A tyrosine on a short strand, just past a glycine-rich loop, was the landmark of the site we are about to tour. It belonged to our target, an HTH MerR-type domain-containing protein from Pseudomonadota.

Here was the target: MLISDFAGATGLSRDTVRFYVRLGLLRPRTSDKGGRHPYHFFTAEDVQTAEVIRVGQSLGLSLKEIAALDTERRESGIAGERLIEILSGQLASLEAKARELEKMTRFVRAKIDWLAAGGKGSHPNFGQCGCGV

And here was the starting antibody Fv: VH: EVQLQESGPSLVKPSQTLSLTCSVTGDSVTSDHWSWIRKFPGNKLEYMGYILPEGDTVYHPSLKSRISITRDTSKNQYYLQLNSVTTEDTATYYCARDPAEYWGQGTSVTVSS VL: DIVLTQSPATLSVTPGDSVSLSCRASQSVGTVLHWYQQKSHESPRLLIKYASTLESGIPSRFSGSGSGTDFTLSINSVETEDFGMYFCQQSNSLSRTFGGGTKLEIK

This is the structural model for those sequences.
């Protein structure tokens, strides 16, 4: 498929697709047939790579980290133990963020209740929500 | 707004060359790939070919020996040339920008003696 | 070339019916399949792009589904303006192809 169809099929902008090609994250086939500007031809494997990039970014990996992981996948494969390690690290990070969000939710709820009561009594503190105020 | 308009003869004799022009406004003929599509009597569509932003062309395999798609960036036009036409080339010819959100109105071409 | 086979060739319905049109590819096209409507004396109109994405300005009674080789265009509660030809088209390969079309006509 050409870049316009690849962008449409993956939900990426054409500029994002070109950026990933320039970084080497996407490696489409190029026309060698003679235009000054070779066109790129994308395959089902490239769609899979685009999905890996999207998931890796949602897991908090940098594009550099994703590129290194994709290189490892292509050269030797990724062992199940290594994938468990990566996912376990991300799970721990998400759980930590969930705890912080719960604390912030408790603080906001307490602050609303305090204001609704006319702002009298003890002001809710950071320790109740874990927030940085 | 992108607009496409086909122009050319409505009648061509067998063995002659069919030449059509697509005039484009609202976009550049180098911004994307630009297509020729035809509809035969009996409501069948054929994707004839297209020209890429880089200037390369892709043609339907059955037409490769007699089709040419070119463009003139200074006039913002692109062209269809179909050599050695027969009565089987009688169709309505459309220009379109890919993905085919934008179509010309079409031009009816009859190949007849 | 990727051959697209549309079925049925003709579909006769009463306004208000719900219908499904089939498009089958000779090899996988992923989701790179588009649906067009063409009424008499008009240019084709893009309805659905990339299997399931509704084109801007197309009524929500139109929907698309499928991937790989099997695709469906659905029309919920057909209206009188919906009668005409329907074509699928793939752009997964460099050699782009249309299906043979389905004629939707009044019963």
């Amino acid at each position: 498929m050409l870049i316009s169809d690849f962008a449409g099929a993956t939900g990426l902008s054409r500029d994002t697709v070109r950026f990933y090609v320039r970084l080497g994250l996407l490696r489409p086939r190029t026309s060698d047939k003679g235009g000054r500007h070779p066109y790129h031809f994308f395959t089902a494997e490239d769609v899979q790579t685009a999905e890996v990039i999207r998931v890796g970014q949602s897991l908090g990996l940098s594009l550099k980290e994703i590129a290194a992981l994709d290189t490892e996948r292509r050269e030797s494969g990724i062992a199940g133990e290594r994938l468990i390690e990566i996912l376990s690290g991300q799970l721990a990070s998400l759980e930590a963020k969930a705890r912080e969000l719960e604390k912030m939710t408790r603080f906001v709820r307490a602050k609303i209740d305090w204001l609704a009561a006319g702002g009298k009594g003890s002001h809710p503190n950071f320790g109740q929500c874990g927030c940085g105020v | 707004e992108v607009q496409l308009q086909e122009s050319g003869p409505s009648l061509v004799k067998p063995s002659q060359t069919l030449s059509l022009t697509c005039s484009v406004t609202g976009d550049s003929v180098t911004s994307d790939h630009w297509s020729w599509i035809r509809k035969f009597p009996g409501n069948k569509l054929e994707y004839m070919g297209y020209i890429l932003p880089e200037g390369d062309t892709v043609y339907h395999p059955s037409l490769k020996s007699r089709i040419s798609i070119t463009r003139d960036t200074s006039k913002n036009q692109y062209y269809l040339q179909l050599n050695s036409v027969t009565t089987e080339d009688t169709a309505t010819y459309y220009c379109a920008r890919d993905p085919a959100e934008y179509w010309g109105q079409g031009t009816s071409v009859t190949v007849s003696s | 070339d990727i051959v697209l086979t549309q079925s049925p060739a003709t579909l006769s319905v009463t306004p208000g019916d719900s219908v499904s049109l089939s498009c089958r590819a000779s090899q996988s096209v992923g989701t790179v399949l588009h649906w067009y409507q063409q009424k008499s004396h008009e240019s084709p109109r893009l309805l659905i792009k990339y299997a399931s994405t509704l084109e801007s300005g197309i009524p929500s009674r139109f929907s698309g589904s499928g991937s790989g080789t099997d695709f469906t265009l659905s029309i919920n509660s057909v209206e009188t303006e919906d009668f005409g030809m329907y074509f699928c088209q793939q752009s997964n390969s460099l050699s782009r192809t249309f299906g043979g079309g389905t004629k939707l006509e009044i019963k």

Every structure, and the effect of every substitution, was inferred from a computer prediction rather than measured. I'll call the antibody's heavy and light chains HC and LC, each numbered sequentially, and the best design at any moment the parent.

## Design 1

We began with LC T31→K and LC N92→R, in a parent with no reliable pose from which to read contacts. The prediction: binding was down. With two extra positive charges, the antibody still found no clear position.

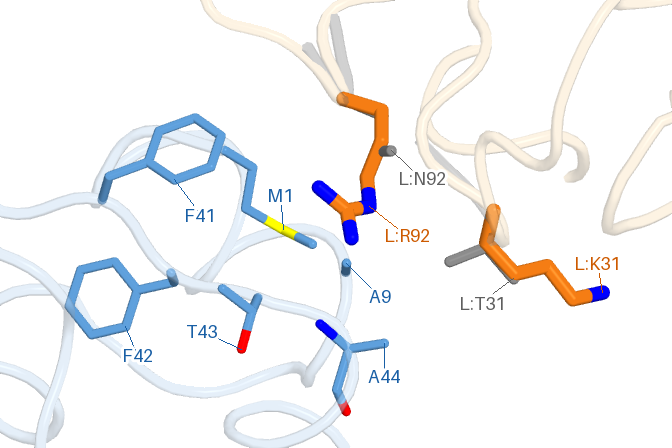
LC T31→K and N92→R, old side chains gray and new ones orange, with target residues including M1, F41 and A44 in blue. Each close-up shows one of several predicted models, with close polar atoms joined by dashes; the text counts only contacts that most of the models share.

## Design 2

HC D56→S removed a negative charge and LC S91→K added a positive one. With both made, binding was likely to be poorer. The pose stayed uncertain, offering no explanation.

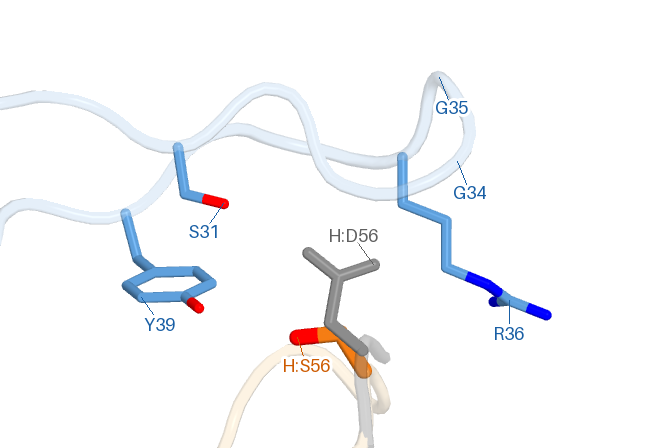
HC D56→S, with target G34, R36 and Y39.

## Design 3

In CDR-H2, HC Y50→N gave up an aromatic ring and HC L52→F introduced one. The predicted affinity trailed the parent's. No dependable contacts emerged to say why.

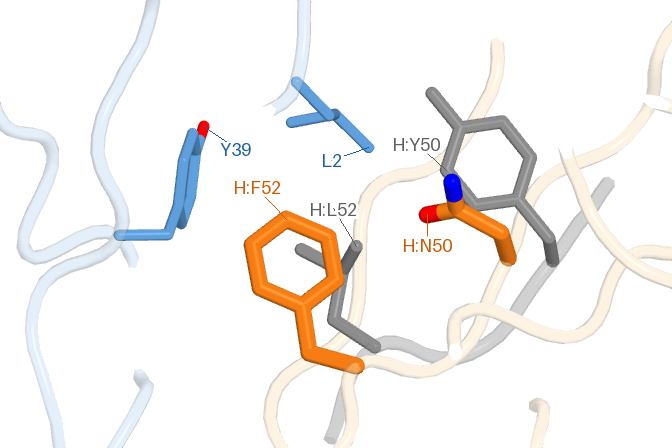
HC Y50→N and L52→F, with target L2 and Y39.

## Design 4

HC D56→S returned, now alongside LC Y50→K, which traded a ring for a flexible cation. Modelled with the target, this seemed a weaker binder. Its placement was again unresolved.

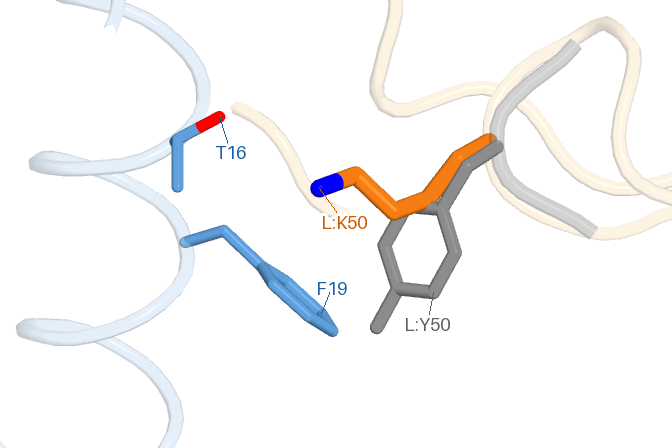
LC Y50→K, the parent overlaid on the new pose, with target T16 and F19.

## Design 5

In CDR-L3, LC L94→F enlarged a hydrophobic side chain and LC R96→N dropped a charge. This variant was expected to bind less tightly than the parent. It had no trustworthy pose to interpret.

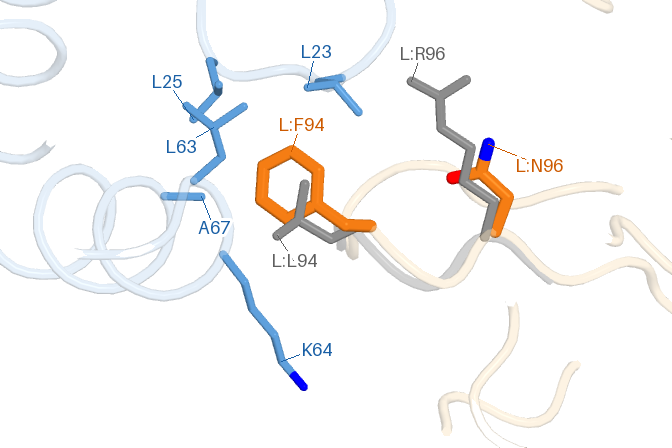
LC L94→F and R96→N, the parent overlaid on the new pose, with target L23, L25 and L63.

## Design 6

HC E54→K reversed a charge, while HC P99→D put an acid in CDR-H3. The computed verdict: destabilizing for binding. The complex was too uncertain to blame either substitution.

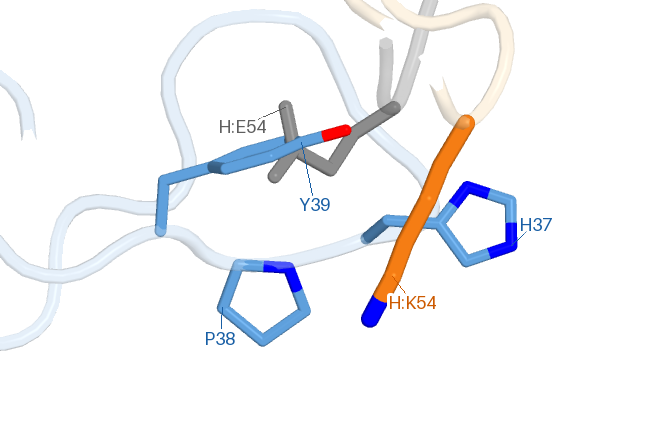
HC E54→K, with target H37, P38 and Y39.

## Design 7

HC D32→G deleted a side chain, and HC Y50→F just a hydroxyl. The call was that predicted binding fell. Again no pose settled, and the starting sequence remained the parent.

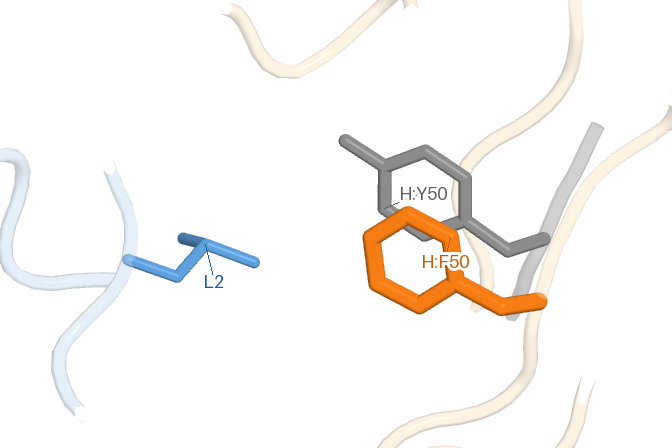
HC Y50→F, with target L2.

## Design 8

LC G30→L gave a CDR-L1 glycine, whose contacts were unknown, a branched hydrophobic side chain. With that substitution, binding was predicted to be far better, and this became the parent.

A credible pose appeared, with the leucine resting against target A44. An alanine's methyl suits a nonpolar partner, so this contact may have anchored the antibody. Replacing glycine may also have stiffened the loop.

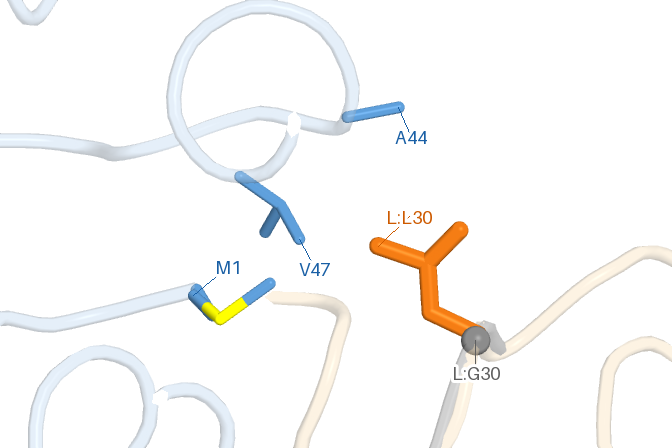
LC G30→L, with target M1, A44 and V47.

## Design 9

Next came LC Y50→N. The tyrosine had lain across target D5, G8 and A9, hydrogen bonding to D5 and the backbone of S4. The computed affinity fell far short of the parent's, so tyrosine stayed.

With asparagine, the defined pose vanished. Glycine and alanine leave a flat patch on a helix, which a ring can cover and a short amide presumably could not.

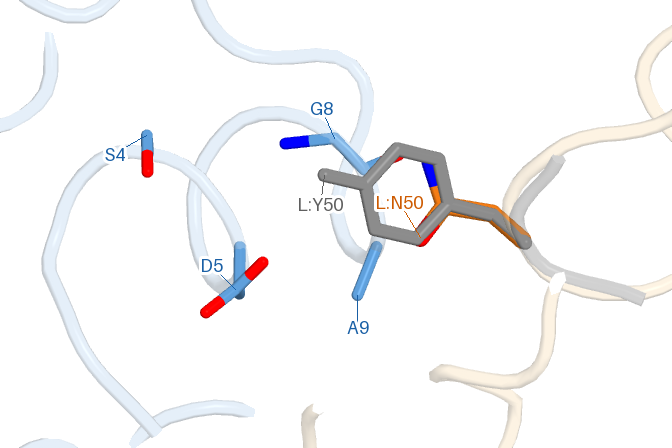
LC Y50→N, with target S4, D5, G8 and A9.

## Design 10

HC S31→G and HC D32→E both faced target R14, which the serine had grazed and the aspartate had held in a salt bridge. In the modelled complex, this seemed much the same as a binder, and the parent stood.

Glutamate kept the bridge, and the glycine backbone hydrogen bonded to R14. That extra bond apparently brought no net benefit.

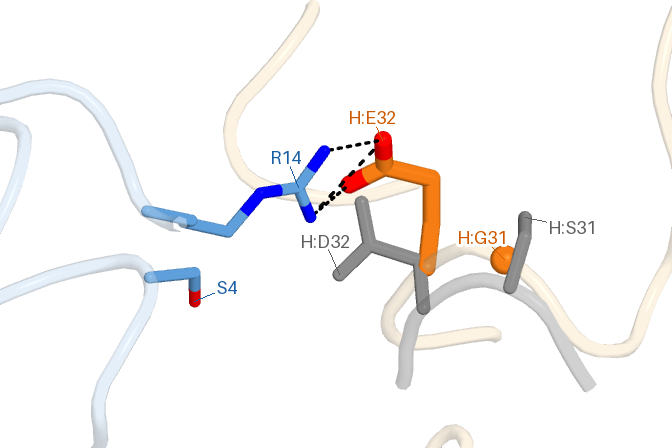
HC S31→G and D32→E, with target S4 and R14.

## Design 11

HC H33→E replaced a histidine that just brushed target S4, and HC D56→N an aspartate lying against target Y39. By prediction, the pair might well bind more tightly than the parent, and both were carried forward.

The glutamate met target L2 and hydrogen bonded to S4. The asparagine touched target G34 and Y39 and bonded to the target backbone at D32, K33 and H37. HC T57 gained a backbone-to-backbone bond with target G34, while LC Y50 lost its bond to target S4. An amide can donate hydrogen bonds where a carboxylate cannot, which probably suited this loop, though either substitution could have driven the gain.

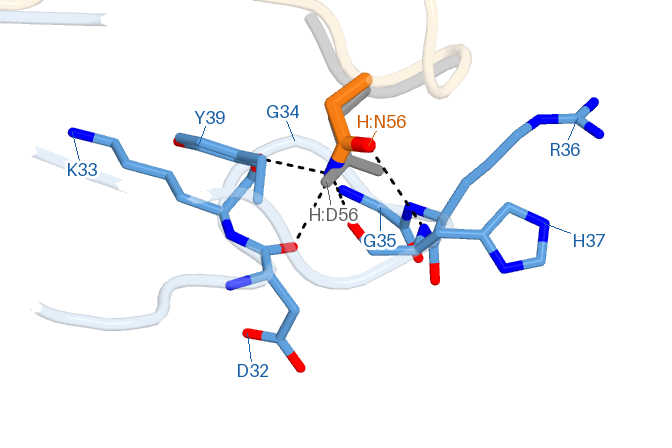
HC D56→N, with the target's D32 to H37 loop and Y39.

## Design 12

HC D32→E was now tried alone, at the aspartate paired with target R14. The predicted verdict: neutral for binding, so aspartate stayed. The salt bridge persisted, suggesting that a flexible arginine could accommodate either length of acid.

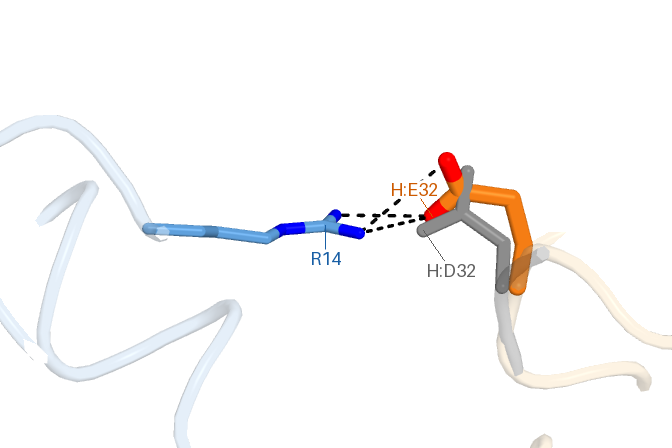
HC D32→E, with target R14.

## Design 13

HC L52→I reshaped a leucine touching target L2 and Y39, while LC H34→R replaced a histidine that scarcely reached target D5. Here was the call: predicted binding was up, giving us a new parent.

Isoleucine kept only the Y39 contact. The arginine formed a salt bridge with target D5, and LC R96 lost its own. Perhaps the new arginine was the better placed partner, but its effect was never separated from the isoleucine's.

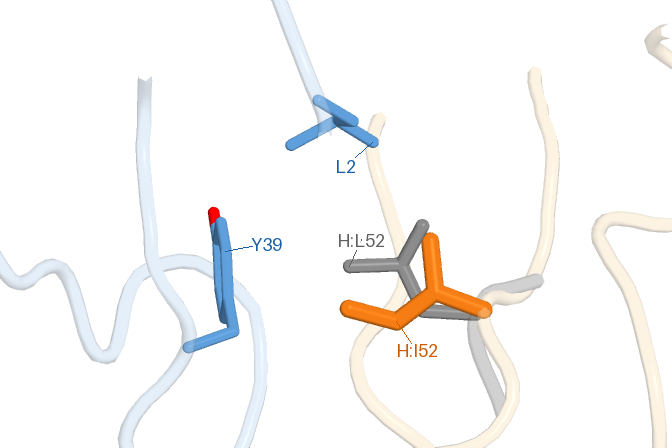
HC L52→I, with target L2 and Y39.

## Design 14

HC E54→Q neutralized a residue leaning on target Y39, and HC N56→D restored the acid where asparagine had bonded to the target's loop. With these made, binding was expected to be poorer, and neither was kept.

Glutamine reached target H37 as well as Y39. Aspartate retained only Y39, losing the loop's hydrogen bonds, and the backbone bond between HC T57 and target G34 went too. Releasing that loop was the likely cost, although the glutamine may have contributed.

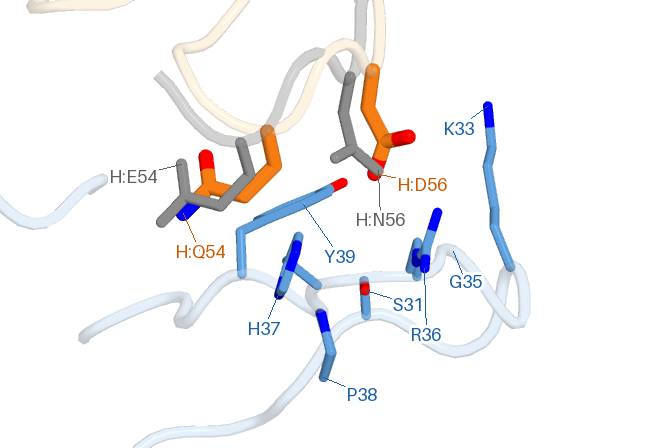
HC E54→Q and N56→D, with target K33, G35, H37 and Y39.

## Design 15

HC E54→Y altered that same neighbour of target Y39, and LC L30→Q replaced the leucine on target A44. The predicted affinity lagged far behind the parent's.

Tyrosine touched target H37 and Y39, glutamine still met A44, and HC N56 lost its bond to the backbone of target D32. Those modest shifts hardly explained so large a drop. A polar amide may have suited the alanine poorly, or the ring may have disturbed the loop.

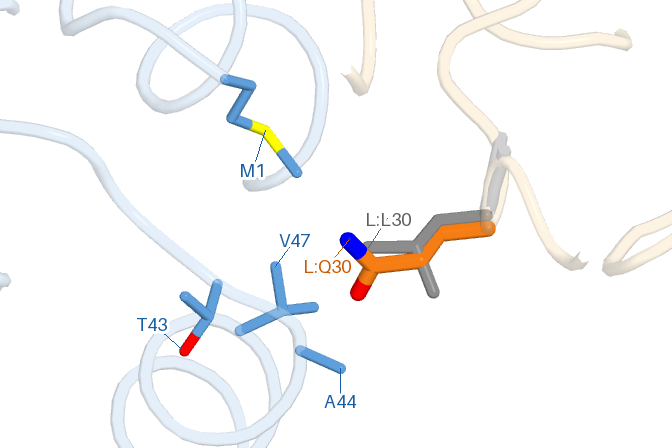
LC L30→Q, with target M1, T43, A44 and V47.

## What the predictions favored

The best was design 13, carrying LC G30→L and H34→R with HC H33→E, L52→I and D56→N: VH: EVQLQESGPSLVKPSQTLSLTCSVTGDSVTSDEWSWIRKFPGNKLEYMGYIIPEGNTVYHPSLKSRISITRDTSKNQYYLQLNSVTTEDTATYYCARDPAEYWGQGTSVTVSS VL: DIVLTQSPATLSVTPGDSVSLSCRASQSVLTVLRWYQQKSHESPRLLIKYASTLESGIPSRFSGSGSGTDFTLSINSVETEDFGMYFCQQSNSLSRTFGGGTKLEIK

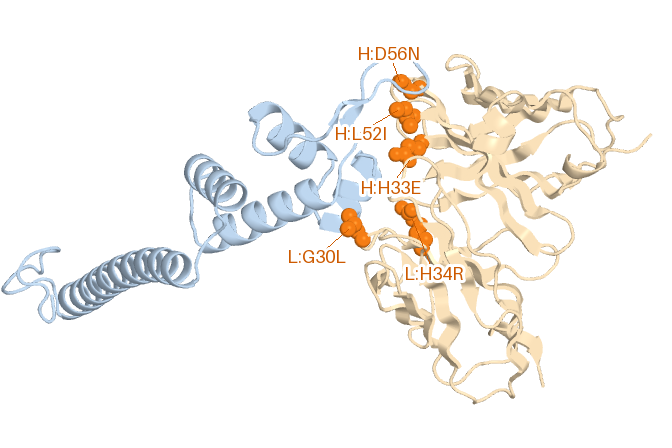
The whole final complex, target pale blue and binder pale orange, with substituted side chains as orange spheres.

Its predicted binding far exceeded the start's, with moderate confidence in the interface.

So what did this target want? On the light chain, the predictions most clearly favored a hydrophobic LC L30 against target A44 and an aromatic LC Y50 across target G8 and A9. Target D5 took a positive partner in LC R34, and LC L94 covered target L2 and F41.

On the heavy chain, either acid served at HC 32, opposite target R14. Paired substitutions pointed, less directly, to an amide at HC 56 for the loop backbone, a hydrogen bond acceptor at HC 33 for target S4, and an aliphatic HC 52 beside target Y39.

The predictions argued against shrinking LC Y50 to asparagine. More tentatively, since these changes came only in pairs, they discouraged making LC 30 polar, replacing HC E54, or returning an acid to HC 56.